Biochemist: The target is a DUF2190 family protein from a Chloroflexota bacterium, possibly a single domain of it, and the binder is a nanobody.

Target sequence: MAALSGQKTVTTAGTAEALGSVNVQGPLMVKALTTNTGLAYIGNDGAGDVASTNGLPLLAGDVVVFDWVGNLASIMVDVAVDGEGVAWIVLDL

Starting nanobody: QVQLQESGGGLVQPGGSLRLSCAASGDISIFFGVGWYRQAPGHQRELVAVKSIFGNELYTESVKGRFTISRDNARKMVYLQMNSLKPEDTAVYYCNAYSIPGLSAGGGFSNYWGQGTQVTVSS

Predicted complex (target, then binder):
């Protein structure tokens, strides 16, 4: 069983970035970085708009597990504070 | 199929206290997080407090030390205790809840909002 993992930071708060470009084809765990001072948001945020109404907020250290993710590019990340972000790990089940 | 209804708002003098309540109908045992947001006329809705299923909490800076979010899963309630109220706390307060993705969801989630309750702080 092999796992892929990484971290993703968002340079500019309010401008969402894709989580990555890795082809996952399986379950994915995402955790807001423990060093975050603001919320991270997970979701599809087209032109850089991720807010409380269209993103899943994660407090520092919060974890979410997706049952299935095809490619990391399908997951958008934004933050309330420049340079904050999330960690992720592919679970090969 | 989840509905949120706020109560407990009203008029209060500066320095006073209010406790906002949010009653949830439906299955709230799966909420990933709960929160309170507020919106003053002419302003964007802003985060006040959020509490995740893991017990982590975040407050906007202007309310730290004065407001406390809590939840009672047995009673399906979310609360905001507001102490030392100031005129700048005047706003409509909205209860918010997020559900976690289903076991088979692959990234979907549900976002629920209440109708809002007015809090007015004035002498």
């Amino acid at each position: 069983m092999a796992a892929l993992s990484g971290q993703k930071t968002v340079t500019t708060a309010g401008t969402a970035e894709a989580l990555g470009s890795v082809n996952v084809q399986g379950p994915l765990m995402v955790k807001a970085l423990t060093t975050n001072t603001g919320l991270a948001y997970i979701g599809n945020d087209g032109a850089g708009d991720v807010a409380s109404t269209n993103g899943l907020p994660l407090l520092a250290g919060d974890v979410v597990v997706f049952d299935w993710v095809g490619n990391l590019a399908s997951i958008m990340v934004d933050v309330a504070v420049d340079g904050e972000g999330v960690a992720w790990i592919v679970l090969d089940l | 199929q989840v509905q949120l209804q706020e109560s407990g708002g009203g008029l209060v003098q500066p320095g006073g206290s209010l406790r906002l309540s949010c009653a949830a109908s439906g299955d709230i045992s799966i909420f990933f997080g709960v929160g309170w947001y507020r919106q003053a006329p002419g302003h964007q809705r802003e985060l006040v407090a959020v509490k995740s299923i893991f017990g982590n909490e975040l407050y906007t800076e202007s309310v730290k030390g004065r407001f406390t979010i809590s939840r009672d899963n047995a009673r399906k309630m979310v609360y905001l205790q507001m102490n030392s109220l100031k005129p700048e706390d005047t706003a409509v307060y909205y209860c918010n809840a997020y559900s976690i993705p289903g076991l088979s969801a692959g990234g979907g989630f549900s976002n629920y909002w209440g109708q809002g309750t007015q809090v007015t702080v004035s002498s």

What is the site like?

Structural biologist: It spans strands and loops, with the target's nonpolar Leu39, Leu56, Pro57 and Leu59 alongside its acidic Asp62 and Asp67. All structures and binding effects here are computed, not measured. Numbering runs sequentially along each chain, without an antibody scheme.

Biochemist: What does replacing the binder's Ala105 with Pro do in CDR3?

Structural biologist: Ala105 to Pro is predicted to boost binding, and this design becomes the current lead. Neither residue touches the target steadily. Proline restricts the backbone, so it may favor a useful loop shape.

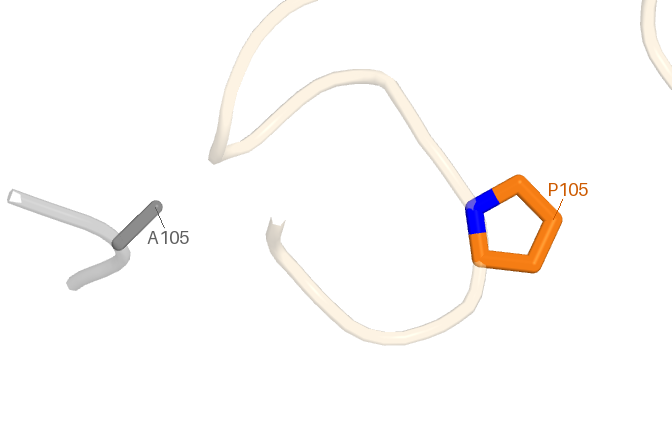
Ala105 to Pro, with the old binder overlaid on the new pose: old side chain gray, new orange, and no target residue (blue elsewhere) close enough to draw. In every panel, a dashed line is a polar contact in that particular model; the text counts only contacts that most of the models share.

Biochemist: And Asn111 to Phe, also in CDR3?

Structural biologist: That is predicted to boost binding too, and is carried forward. Asparagine's hydrogen bond to the backbone of target Ser52 gives way to a ring resting on target Pro57, while binder Pro105 reaches target Trp68. The added nonpolar contact may explain the gain.

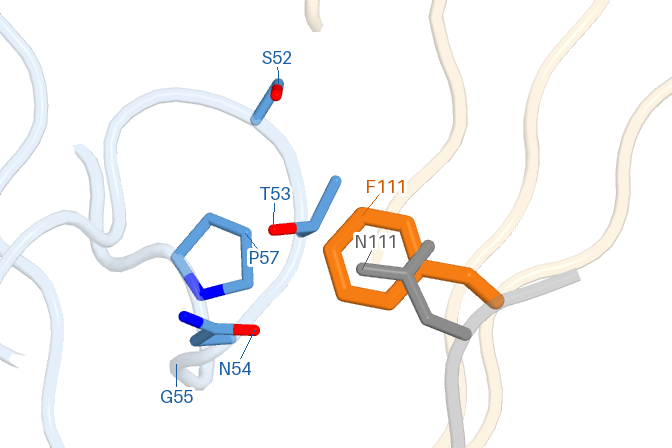
Asn111 to Phe, with target residues including Ser52 and Pro57.

Biochemist: What about Gly33 to Leu in CDR1 with Phe54 to Tyr in CDR2?

Structural biologist: The pair is predicted to boost binding, giving a new lead. Leu33 lies against target Pro57 and Leu59, where glycine makes no steady contact. Tyr54 keeps the ring against target Asp62 and Val63 and adds a hydrogen bond to the Val63 backbone. Elsewhere, binder Phe32 gains target Val64, binder Ser104 bonds to the backbone of target Asp67, and binder Pro105 trades target Trp68 for Leu56. Neither replacement can take sole credit.

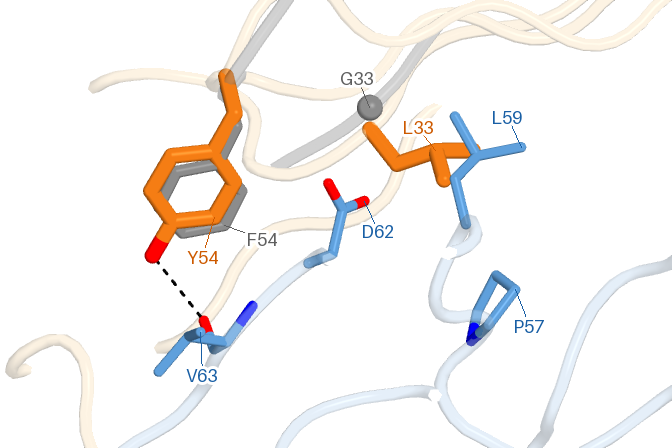
Gly33 to Leu and Phe54 to Tyr, with target Pro57, Leu59, Asp62 and Val63.

Biochemist: How do Gly102 to Arg and Ser110 to Tyr fare in CDR3?

Structural biologist: Together they are predicted to diminish binding, so the current lead stays. Arg102 forms a salt bridge with target Asp67, and Tyr110 finds no steady partner. Although the loop gains other contacts, Ser104 loses its backbone bond and Pro105 leaves target Leu56 and Val64, which may outweigh the bridge.

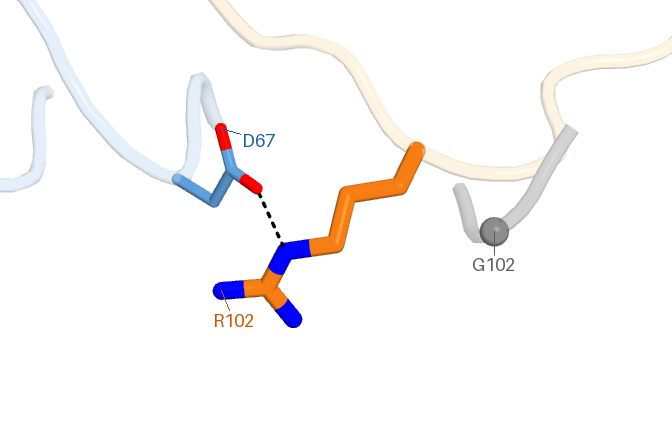
Gly102 to Arg, with target Asp67.

Biochemist: And Gly102 to Arg alone?

Structural biologist: It is predicted to diminish binding sharply. Here arginine has no steady target contact, and the same Ser104 and Pro105 interactions disappear. In this background, replacing a flexible glycine may shift the loop.

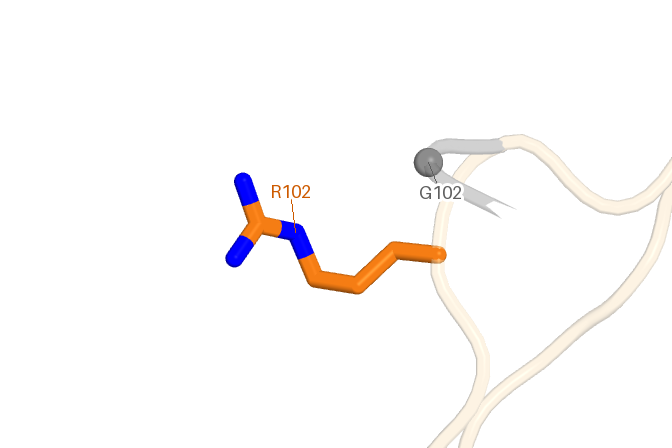
Gly102 to Arg, with no target residue close enough to draw.

Biochemist: Suppose Gly102 to Arg comes with its neighbor, Pro101 to Phe?

Structural biologist: Against the current lead, that design is predicted to diminish binding. Neither new side chain engages the target. Binder Leu103 picks up target Val64, Phe66 and the Asp67 backbone, but this apparently fails to offset the same losses at Ser104 and Pro105.

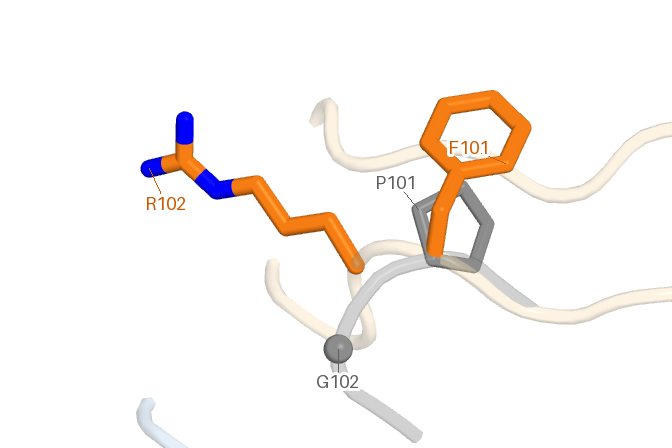
Pro101 to Phe and Gly102 to Arg, with the old binder overlaid on the new pose and no target residue close enough to draw.

Biochemist: What happens with Leu33 to Phe, Asn56 to Asp, Tyr98 to Trp and Leu103 to Ile, across all three CDRs?

Structural biologist: They are predicted to diminish binding greatly, and the complex cannot be modelled reliably. In the current lead, Leu33 and Tyr98 both meet target Pro57, Asn56 hydrogen-bonds to target Asp62, and Leu103 only grazes target Val65. Larger rings might crowd the site and aspartate might repel Asp62, but the effects cannot be separated.

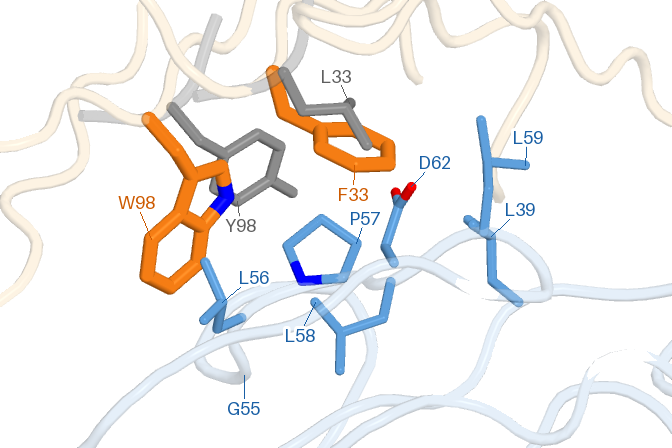
Leu33 to Phe and Tyr98 to Trp, with target residues including Leu56, Pro57 and Leu59.

Biochemist: What of Leu33 to Val with Ile100 to Phe in CDR3?

Structural biologist: This combination is predicted to diminish binding. The shorter valine keeps target Pro57 but misses Leu59, and Phe100 loses isoleucine's contact with target Leu56. Binder Phe32, Ser104 and Pro105 also shed contacts. Poorer coverage of the nonpolar surface is a plausible cause.

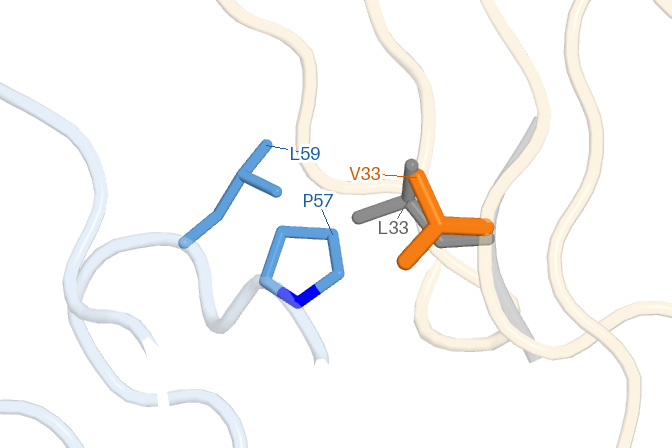
Leu33 to Val, with target Pro57 and Leu59.

Biochemist: And Pro101 to Phe by itself?

Structural biologist: It is predicted to diminish binding markedly. Neither residue contacts the target steadily, yet binder Tyr98 and Pro105 lose target Leu56, and Ser104 loses its backbone bond. Pro101 probably helps position the surrounding loop.

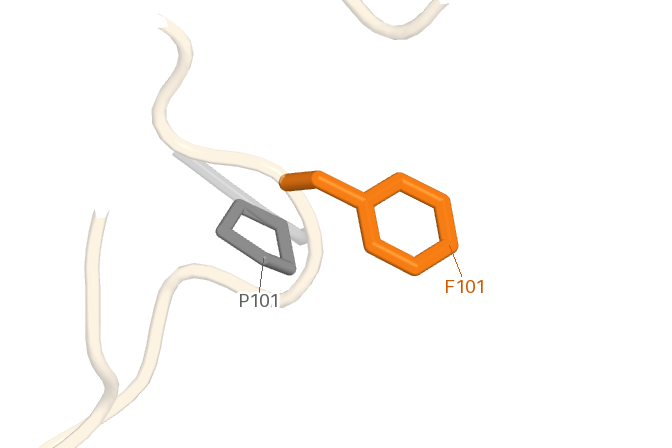
Pro101 to Phe, with no target residue close enough to draw.

Biochemist: What does Ser104 to Arg do?

Structural biologist: That replacement is predicted to diminish binding. Serine sits against target Asp67 and bonds to its backbone. Arginine forms a salt bridge with it instead, while binder Tyr98 loses target Leu56. A short polar group may hold the loop better than a long, flexible, charged one.

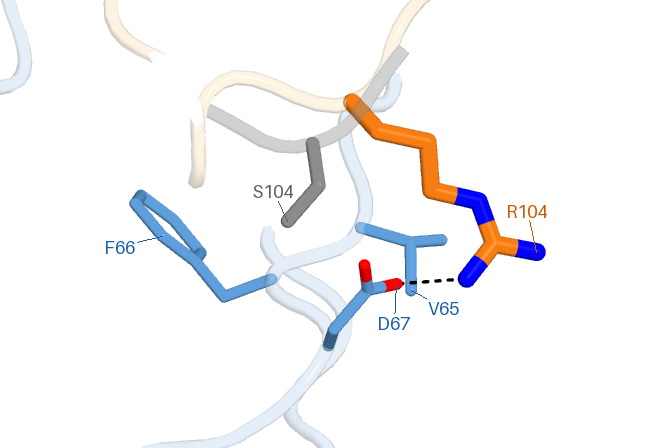
Ser104 to Arg, with target Val65, Phe66 and Asp67.

Biochemist: How about Tyr54 to Pro and Leu58 to Val in CDR2, plus Tyr98 to Trp and Ser104 to Arg?

Structural biologist: The set is predicted to diminish binding severely, leaving no trustworthy pose. All four positions touch the target in the current lead, with binder Leu58 covering target Gly38, Leu39 and Leu59. Proline lacks tyrosine's aromatic ring and hydroxyl, and valine has less reach than leucine, but no single cause is established.

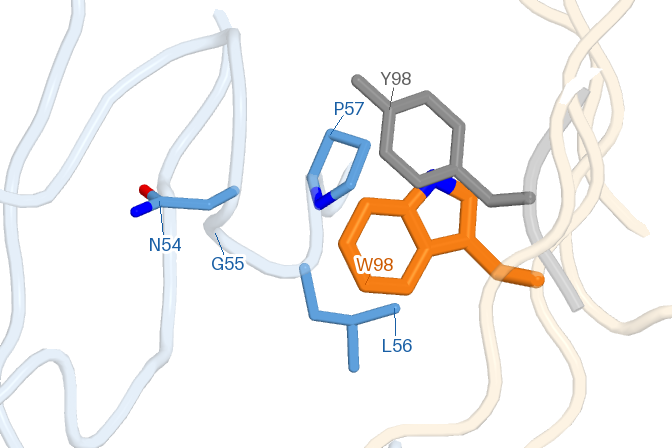
Tyr98 to Trp, with target Asn54, Gly55, Leu56 and Pro57.

Biochemist: And Phe31 to Leu in CDR1, with Gly102 to Arg, Ser110 to Tyr and Phe111 to Asn?

Structural biologist: This design is predicted to boost binding and becomes the current lead. The outgoing Phe111 by now only brushes target Thr53, and none of the new residues has a steady target contact, so the contacts do not explain the gain. Arg102 is evidently acceptable in this combination, despite its earlier showing.

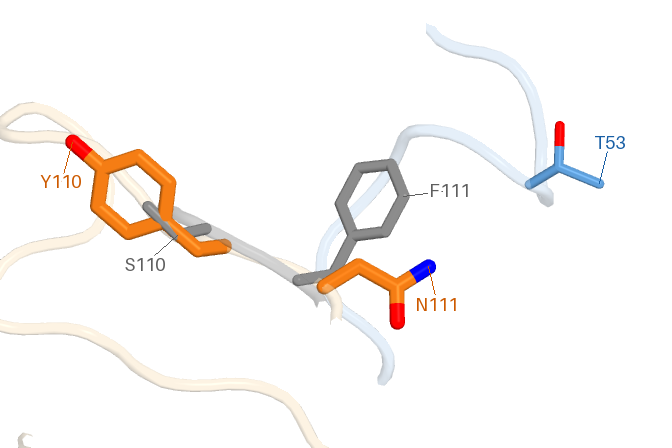
Phe111 to Asn and Ser110 to Tyr, with target Thr53.

Biochemist: From that lead, what does Asn56 to Asp do in CDR2?

Structural biologist: It is predicted to diminish binding strongly. Asparagine hydrogen-bonds to target Asp62 and the backbone of target Ala60. Aspartate still touches target Leu59, but lacks the amide donor and puts negative charge beside Asp62, suggesting repulsion. Binder Ser104 also loses its bonds to target Asp67.

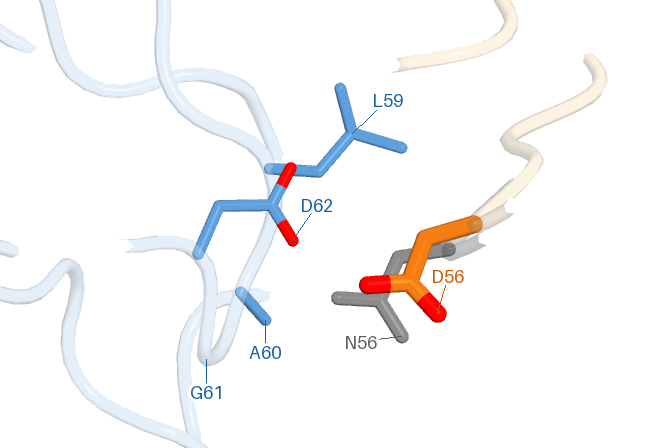
Asn56 to Asp, with target Leu59, Ala60, Gly61 and Asp62.

Biochemist: What about Leu33 to Tyr, Asn56 to Arg, Leu58 to Ile and, in CDR3, Gly106 to Arg?

Structural biologist: These are predicted to diminish binding greatly, and the binder's placement becomes uncertain. In the current lead, the first three positions all touch target Leu59, while Gly106 skims target Phe66. Added bulk and altered branching around Leu59 may spoil the fit.

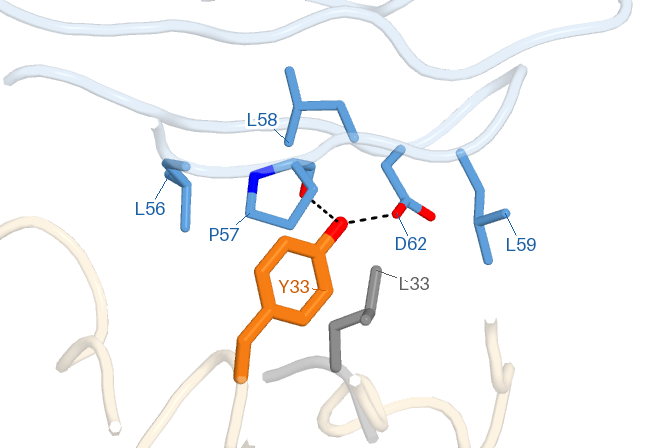
Leu33 to Tyr, with target residues including Pro57, Leu59 and Asp62.

Biochemist: And Tyr98 to Asp in CDR3?

Structural biologist: On its own, it is predicted to diminish binding severely, with no dependable model of the complex. Tyrosine's ring covers target Leu56 and Pro57. A small carboxylate would cover less and be costly to bury against them.

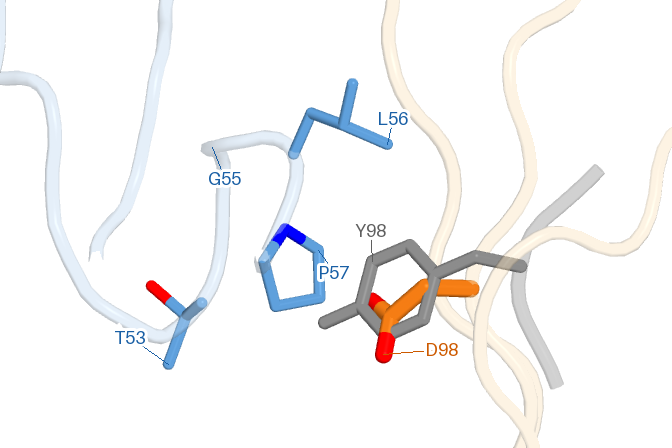
Tyr98 to Asp, with target Thr53, Gly55, Leu56 and Pro57.

Biochemist: How does the binder's Leu58 to Glu fare?

Structural biologist: Glutamate there is predicted to diminish binding sharply. It retains target Leu59 but loses Gly38 and Leu39, suggesting that charge suits this patch poorly. Binder Arg102 gains a salt bridge to target Asp67, while Ile100 and Ser104 lose contacts.

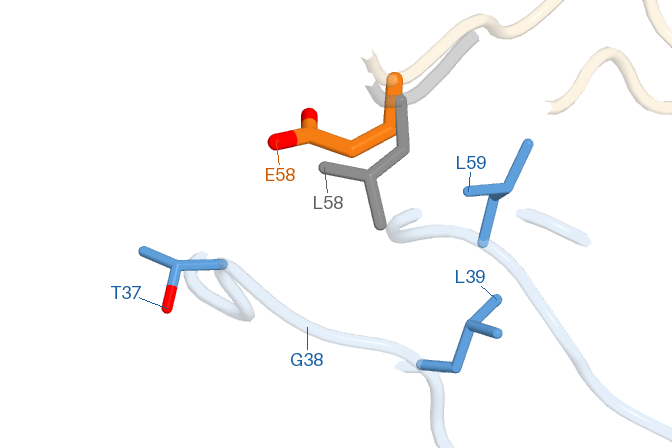
Leu58 to Glu, with target Thr37, Gly38, Leu39 and Leu59.

Biochemist: What follows from Phe32 to Trp in CDR1, with Tyr98 to Gln, Leu103 to Lys and Phe109 to Tyr in CDR3?

Structural biologist: The design is predicted to diminish binding substantially. Trp32 and Tyr109 both gain target Pro57, with Trp32 bonding to its backbone. However, Trp32 loses target Val64, Gln98 loses target Leu56, Lys103 has no steady partner, and Ser104 leaves target Asp67. The new contacts apparently do not compensate.

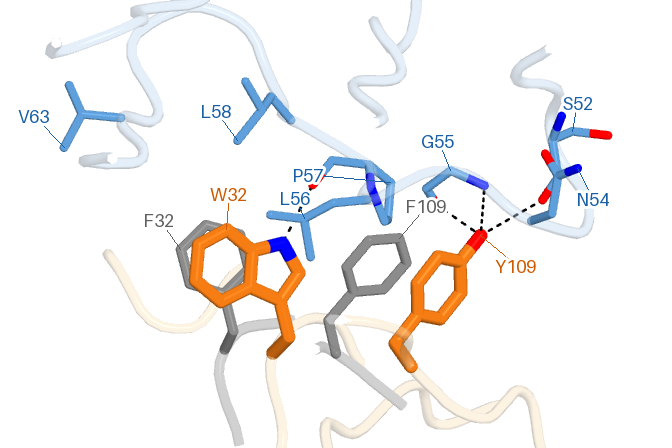
Phe32 to Trp and Phe109 to Tyr, with target residues including Gly55, Leu56, Pro57 and Leu58.

Biochemist: And Val50 to Gly with Tyr54 to Trp, both in CDR2?

Structural biologist: Jointly, they are predicted to diminish binding greatly. Tryptophan preserves tyrosine's contacts, including the backbone hydrogen bond, but glycine scarcely reaches target Leu59, which valine rests against. Binder Ser104 also loses some contact with target Asp67. A gap beside Leu59 is a plausible cause, though neither replacement is isolated.

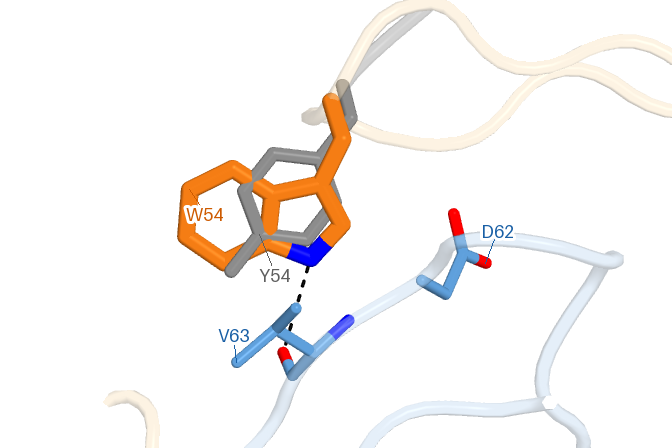
Tyr54 to Trp, with target Asp62 and Val63.

Biochemist: What about the binder's Leu58 to Lys?

Structural biologist: Lysine is predicted to diminish binding, though less than glutamate. It keeps target Leu59 and adds a hydrogen bond to the backbone of target Thr37, but gives up Gly38 and Leu39. Both charges lose these contacts, which suggests that leucine's nonpolar fit matters.

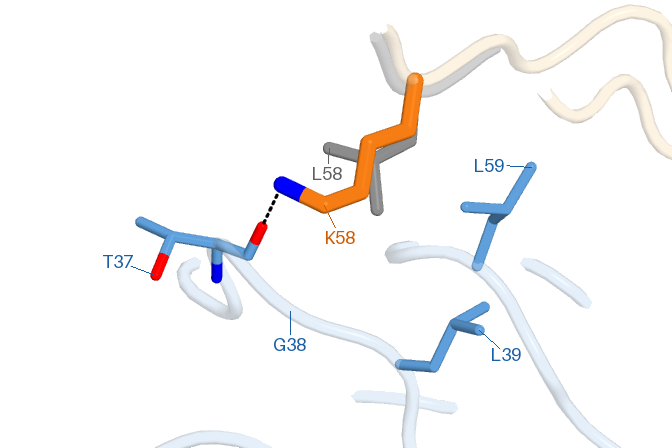
Leu58 to Lys, with target Thr37, Gly38, Leu39 and Leu59.

Biochemist: Which design comes out best overall?

Structural biologist: The current lead, carrying Phe31 to Leu, Gly33 to Leu, Phe54 to Tyr, Gly102 to Arg, Ala105 to Pro and Ser110 to Tyr, with Asn111 restored. Together these are predicted to boost binding greatly over the start, and the modelled interface is confident.

Final nanobody: QVQLQESGGGLVQPGGSLRLSCAASGDISILFLVGWYRQAPGHQRELVAVKSIYGNELYTESVKGRFTISRDNARKMVYLQMNSLKPEDTAVYYCNAYSIPRLSPGGGFYNYWGQGTQVTVSS

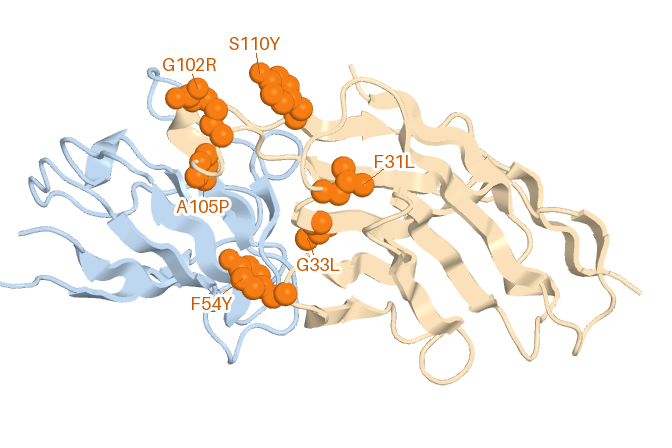
The final complex, with the target pale blue, the binder pale orange and side chains that differ from the start as orange spheres.

Biochemist: So what does this target want from a binder?

Structural biologist: The predictions favor well-fitted nonpolar coverage of target Leu56 through Leu59. The binder supplies aromatic rings at Phe32, Tyr98 and Phe109, and aliphatic side chains at Leu33, Val50, Leu58 and Ile100. Its Leu58 and framework Leu47 also cover target Leu39.

Around that patch, they favor neutral hydrogen-bonding groups: binder Ser52 and Asn56 for target Asp62, Tyr54 for the target's Val63 backbone, and Ser104 for target Asp67. In CDR3 they favor Pro101, probably for loop shape, and Pro105, which ends up against target Leu56, Val64 and Phe66.

They disfavor aspartate at binder positions 56 and 98, either charge at 58, and arginine at 104. Designs that resize Leu33 or remove Val50's side chain also fare worse, though always alongside other replacements. Every design that adds a salt bridge to target Asp67 loses other contacts and is predicted to diminish binding, so a new interaction has to be weighed against what it displaces.